Researcher: The target is a TIGR01244 family protein from Alphaproteobacteria: MRRDWKELDQQVTVAGQIRPEDVGQLAAAGFRVVMCNRPDGEEPGQPDWNEIAEACKHNGIAARYLPQADRSPTDYAVSGFVGAMRETEGKVFAYCRSGARSEALWNAAKARMAAGG

The starting design is an 86-residue minibinder: SRRMIRAIIEILERIVSTLDGIKMRMKYALGMKDEGGSDEDDEEYARKYEADLSGEERERAKRIYEESKREAERLERILAVLYEML

Predicted starting complex, target first:
């Protein structure tokens, strides 16, 4: 059960930390982008971004690394999220430790796109 | 081209993630717990990796932390420009 997976709309889902072995399920669910919003090294046992990115490559999923230290979105990460949304028509999966940072980042990106840019 | 921009982004993201890993390892070796917030995982990580550093070792770890942080921030600024070009 994926209780930490939260569909924010038809295209964007946020969640807590995933593992490389979860990526096949994301591909099967129609995700075309997996976005990491969690800095590497944040906790013991956390999969390195490169492990997730490699799994994404093997599954035909575009991988993005847009880390956030907290729930206050940075300009570069908002720009990267917007770029990812404009580069795909498929579903986008964004994760951090719990999903909260990813959700805050998506709200900022959504507001920017609604403002025309 | 967009294809070239994406290739550069991928390379830089890998570098930034590596710098983040180095930075966080130094952070915990130095016992710097307040920047990670109040997360339970941060305290467990600090206990596991906190080291008994000499003055010289501590200064070296601090330099590595600051350099890794500064370089990651510089690359993130470059990435922001590249993302705008997509």
């Amino acid at each position: 059960m994926r209780r930490d997976w939260k569909e924010l709309d038809q295209q964007v889902t946020v969640a807590g930390q995933i593992r490389p072995e979860d990526v096949g399920q994301l591909a099967a669910a129609g995700f075309r982008v997996v976005m990491c919003n969690r800095p590497d090294g944040e906790e013991p046992g956390q999969p390195d971004w490169n492990e997730i990115a490699e799994a994404c490559k093997h599954n035909g999923i575009a991988a993005r690394y847009l880390p956030q230290a907290d729930r206050s979105p940075t300009d570069y990460a908002v720009s990267g999220f917007v770029g990812a949304m404009r580069e795909t028509e498929g579903k986008v999966f964004a994760y951090c430790r719990s999903g909260a940072r990813s959700e805050a980042l998506w709200n900022a990106a959504k507001a920017r796109m609604a403002a025309g840019g | 081209s967009r294809r070239m921009i994406r290739a550069i982004i991928e390379i830089l993201e890998r570098i930034v993630s590596t710098l983040d890993g180095i930075k966080m390892r130094m952070k915990y070796a130095l016992g710097m717990k307040d920047e990670g917030g109040s997360d339970e995982d941060d305290e467990e990580y600090a206990r596991k990796y906190e080291a008994d550093l000499s003055g010289e070792e501590r200064e070296r770890a601090k330099r590595i932390y600051e350099e890794s942080k500064r370089e990651a921030e510089r690359l993130e600024r470059i990435l922001a420009v590249l993302y705008e070009m997509l």

Where do they meet?

Modeller: The binder's first helix lies across target Tyr65 and reaches the loop around Gly41. Its third helix rests against target Tyr76, while its second helix and an acidic loop meet target Glu43 and Arg97, respectively. All structures and binding effects here are computed predictions, not experimental findings.

Researcher: Does mutating the binder's Ser17 to Arg make it bind less well?

Modeller: Yes, predicted binding is weaker. Ser17, in the first helix, sits against target Tyr65. The mutant has no reliable placement, perhaps because arginine lacks room there.

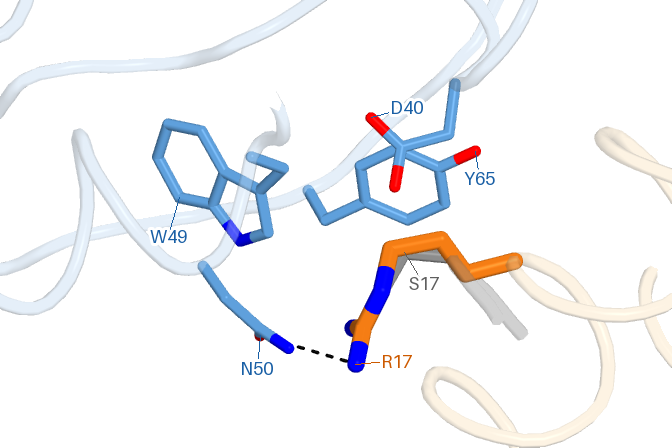
Ser17 to Arg, with the old side chain gray, the new one orange, and target Asp40, Trp49, Asn50 and Tyr65 blue. In every panel, a dashed line is a polar contact in that particular model; the text counts only contacts that most of the models share.

Researcher: Does Arg6 to Lys push affinity up or down?

Modeller: Neither, by prediction. Arg6, early in the first helix, forms a salt bridge with target Glu87 but sits near the positive target Arg64. Lysine only grazes Glu87, suggesting the bridge adds little overall.

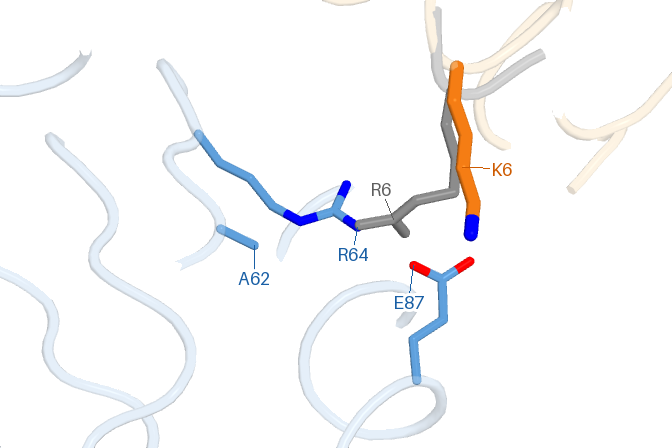
Arg6 to Lys, with target Arg64 and Glu87.

Researcher: Does the Ser17 to Met mutant gain or lose affinity?

Modeller: It loses a great deal of predicted affinity. Serine's fit against target Tyr65 gives way to an uncertain pose, so a long side chain seems troublesome even without a charge.

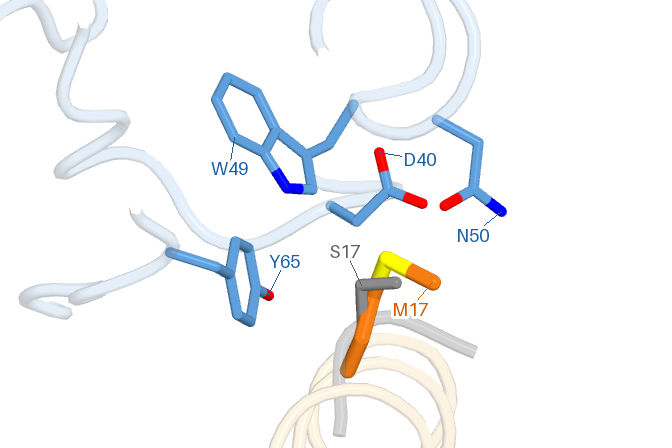
Ser17 to Met, with target Asp40 and Tyr65.

Researcher: Would the Arg6 to Glu mutant bind less well?

Modeller: No, it is expected to bind about as well, although the salt bridge becomes a like-charge pairing with target Glu87. As with lysine, binder Tyr83 gains contact with target Tyr76 and binder Leu86 leaves Glu87. The starting design stays.

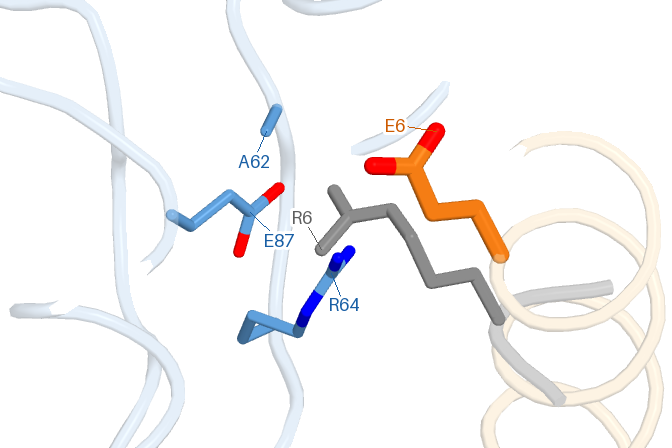
Arg6 to Glu, with target Arg64 and Glu87.

Researcher: Does Asp20 to Leu reduce the binder's hold?

Modeller: No, the predicted hold becomes firmer. Asp20, in the first helix, hydrogen-bonds to target Tyr65. With leucine the pose shifts, and the side chain meets target Pro39 and Ala69, nonpolar partners that plausibly suit it. Binder Ser17 gains hydrogen bonds to target Tyr65 and the Asp40 backbone, while binder Glu13 loses its bond to the Tyr65 backbone. This becomes the best design so far.

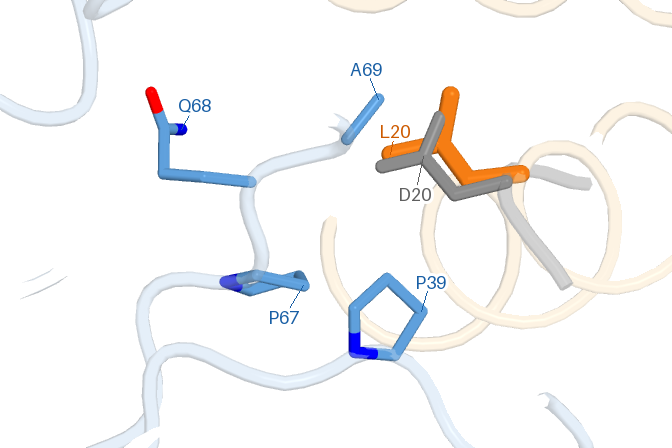
Asp20 to Leu, with the old binder laid onto the new pose beside target Pro39, Pro67, Gln68 and Ala69.

Researcher: Is the Leu79 to Val mutant stronger or weaker than that design?

Modeller: Far weaker, as modelled. Leu79, in the third helix, leans on target Tyr76, and valine leaves no dependable pose. It may be too short, and its branching near the backbone suits helices less well.

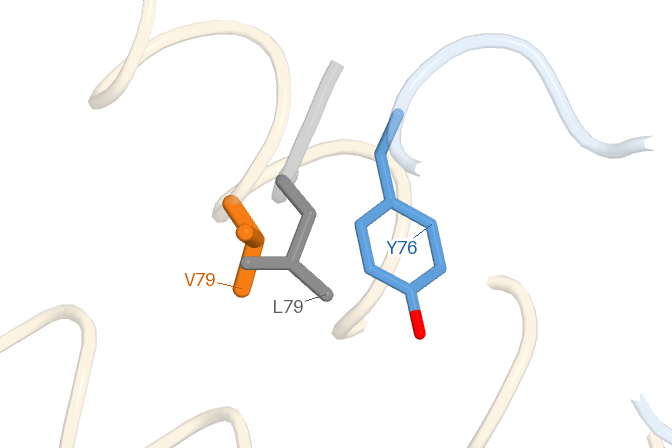
Leu79 to Val, with target Tyr76.

Researcher: Does the Tyr83 to Gln mutant bind less well?

Modeller: Yes, much less well in the prediction. Tyr83 spreads from the third helix over target Leu66, Tyr76, Ser79 and Gly80. The mutant cannot be placed reliably, probably because a flexible amide cannot replace that broad ring.

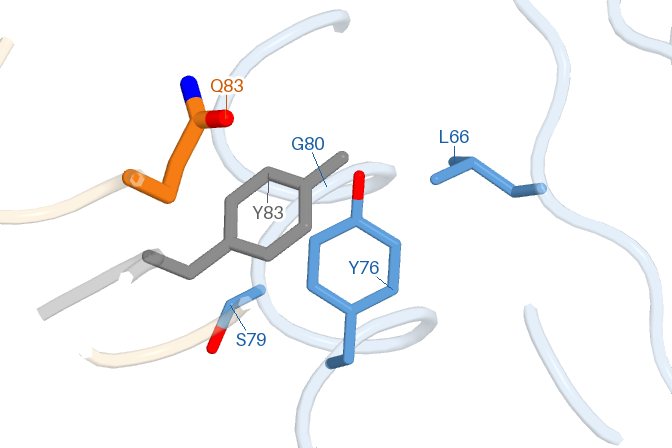
Tyr83 to Gln, with target Leu66, Tyr76, Ser79 and Gly80.

Researcher: Which way does Ala80 to Ile push affinity?

Modeller: Predicted affinity goes sharply down. Ala80 puts just a methyl group between the third helix and target Tyr76. With isoleucine the pose is uncertain, which suggests crowding.

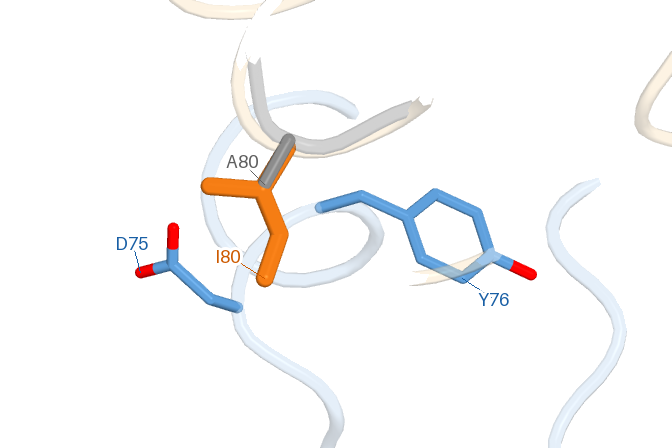
Ala80 to Ile, laid onto the earlier design's pose, with target Asp75 and Tyr76.

Researcher: Does the Arg25 to Leu mutant gain or lose affinity?

Modeller: It is predicted to lose affinity. Arg25 reaches from the first helix to hydrogen-bond with the backbone of target Gly41. Leucine's side chain cannot donate that bond and finds no lasting contact, which may explain the loss.

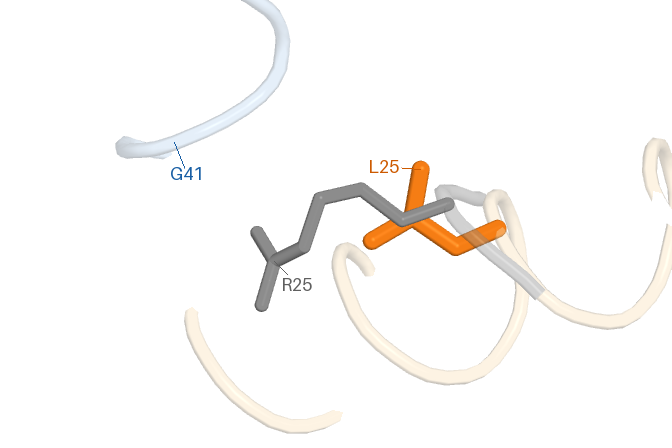
Arg25 to Leu, with target Gly41.

Researcher: Would the Glu13 to Ser mutant bind less well?

Modeller: No, it is expected to bind better, and the mutation is kept alongside Leu20. Glu13, in the first helix, rests on target Pro67, whereas serine just brushes Tyr65 and Pro67. No new bond explains the gain, though shedding bulk or charge may help.

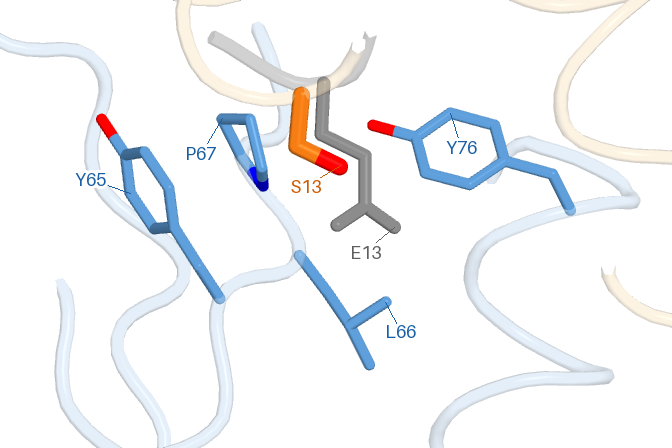
Glu13 to Ser, with target Tyr65 and Pro67.

Researcher: Does Ser17 to Ala loosen the hold?

Modeller: No, the computed hold is about the same, and serine stays. Alanine gives up the hydrogen bonds to target Asp40 and Tyr65, still touches Tyr65 and Pro67, and adds Pro39. Those bonds appear dispensable.

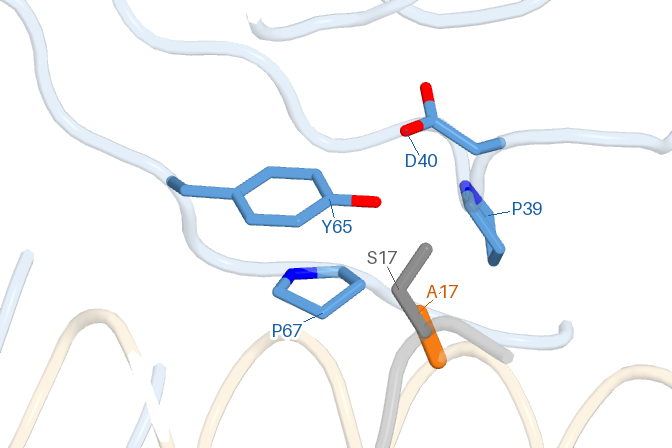
Ser17 to Ala, with target Pro39, Asp40, Tyr65 and Pro67.

Researcher: Does Glu76 to Leu make a stronger binder or a weaker one?

Modeller: A far weaker one, by prediction. The binder's Glu76, in the third helix, lies against the target's Tyr76. Leucine might seem a good partner for a ring, yet no trustworthy pose emerges. The contacts don't explain why.

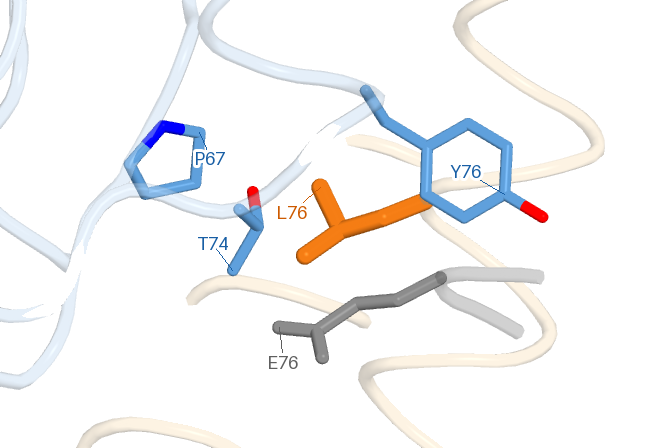
Glu76 to Leu, with target Pro67, Thr74 and Tyr76.

Researcher: Does the Leu20 to Met mutant bind less well than the best design so far?

Modeller: Yes, predicted binding is far weaker. Both side chains touch target Pro39, Pro67, Gln68 and Ala69, so the contacts alone give no reason. Leucine's branched shape may fit better than flexible methionine.

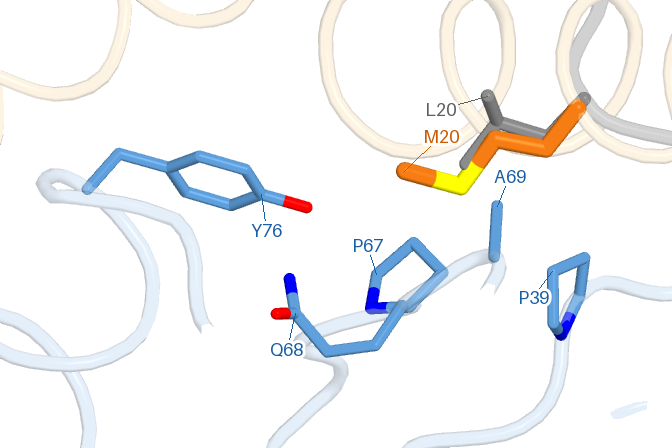
Leu20 to Met, with target Pro39, Pro67, Gln68 and Ala69.

Researcher: Does Leu20 to Val move affinity up or down?

Modeller: Steeply down, as modelled. Leucine spans the patch between target Pro39 and Ala69, while the valine mutant has no clear placement. Valine is also nonpolar, but may lack the reach.

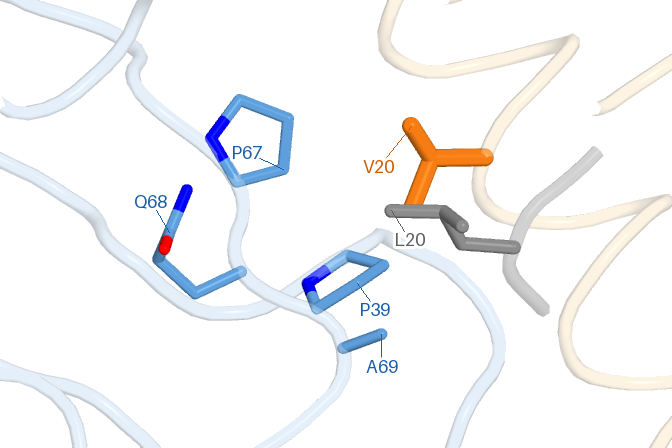
Leu20 to Val, with target Pro39, Pro67, Gln68 and Ala69.

Researcher: Is affinity gained or lost with Ser17 to Gly?

Modeller: Predicted affinity is gained, and this becomes the best design so far. Serine's hydrogen bonds go, and glycine only skims target Pro39, Asp40, Tyr65 and Pro67. Elsewhere, binder Tyr49 gains a hydrogen bond to target Glu43. Glycine usually destabilizes helices, but here it may let the surfaces settle together.

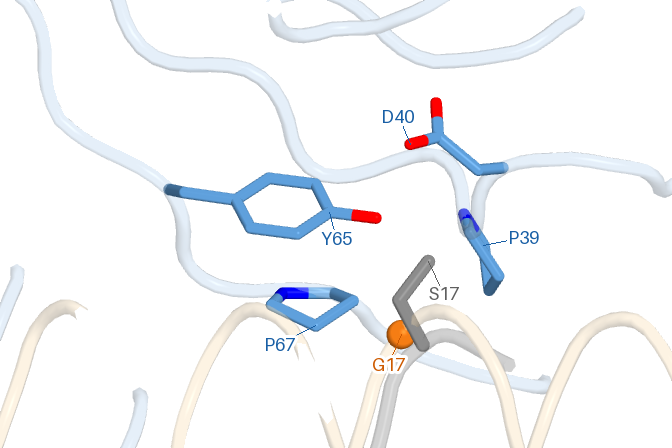
Ser17 to Gly, with target Pro39, Asp40, Tyr65 and Pro67.

Researcher: Would Arg6 to Tyr weaken binding?

Modeller: No, expected binding is about the same, so arginine stays. A hydrogen bond to target Glu87 replaces the salt bridge, and the like-charge pairing with target Arg64 disappears. The position again looks tolerant.

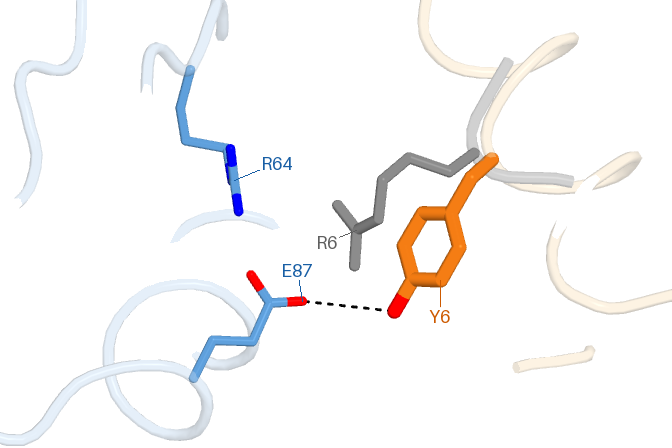
Arg6 to Tyr, with target Arg64 and Glu87.

Researcher: Does Gly17 to Ile reduce the hold?

Modeller: Yes, the predicted hold is greatly reduced. Glycine lies close to target Pro39, Tyr65 and Pro67, and isoleucine yields no convincing pose. Its bulk probably props the helix away.

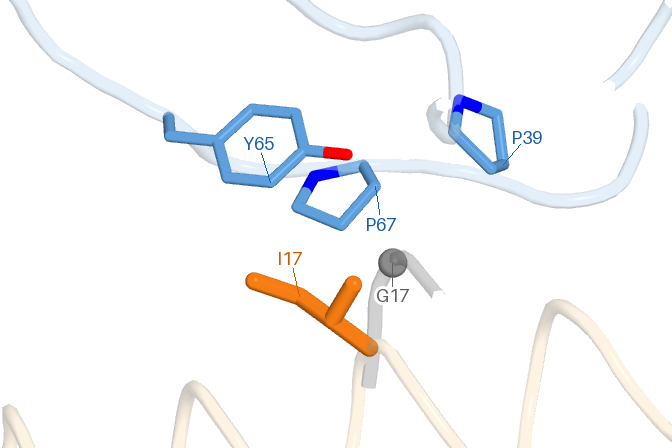
Gly17 to Ile, with target Pro39, Tyr65 and Pro67.

Researcher: Is the Lys23 to Thr mutant stronger or weaker?

Modeller: Neither, its modelled binding is comparable, and lysine stays. Lys23, in the first helix, hardly reaches target Ala69, and threonine makes no consistent contact, so there seems little to lose.

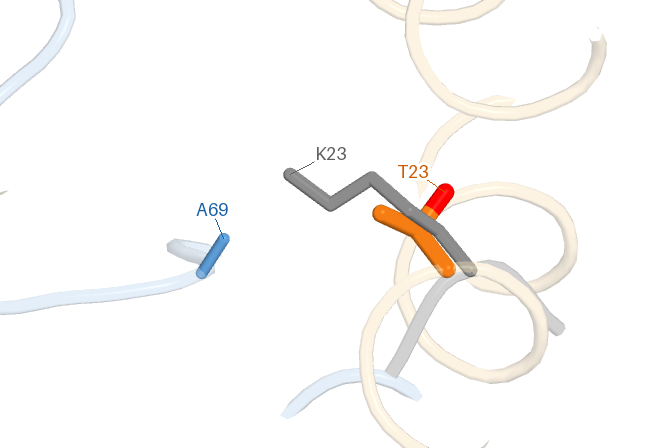
Lys23 to Thr, with target Ala69.

Researcher: Which design is best overall?

Modeller: The one combining Asp20 to Leu, Glu13 to Ser and Ser17 to Gly, predicted to bind far better than the start, with a confidently modelled interface: SRRMIRAIIEILSRIVGTLLGIKMRMKYALGMKDEGGSDEDDEEYARKYEADLSGEERERAKRIYEESKREAERLERILAVLYEML

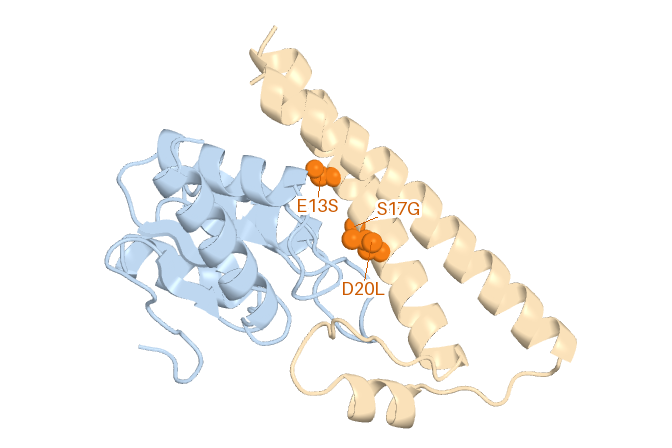
The final complex, with the target pale blue, the binder pale orange, and side chains that differ from the start as orange spheres.

Researcher: What does this target want from a binder?

Modeller: On the binder's first helix, the predictions favor leucine at 20, against target Pro39 and Pro67 through Ala69, where neither methionine nor valine substitutes. They favor small residues facing target Tyr65 and Pro67: serine over glutamate at 13, and glycine at 17, with serine or alanine next and bulky residues to be avoided. Arginine is preferred to leucine at 25, while positions 6 and 23 tolerate the changes tried.

On the third helix, they favor keeping Glu76, Leu79, a small Ala80 and an aromatic Tyr83 around target Tyr76, since the replacement tried at each is very costly. Binder Tyr45 and Tyr49 also hydrogen-bond to target Glu43, and binder Asp39 and Asp41 pair with target Arg101 and Arg97, though no mutant tests these. Overall, the predictions favor matching side-chain size and shape to each spot over simply adding hydrophobic bulk or hydrogen bonds.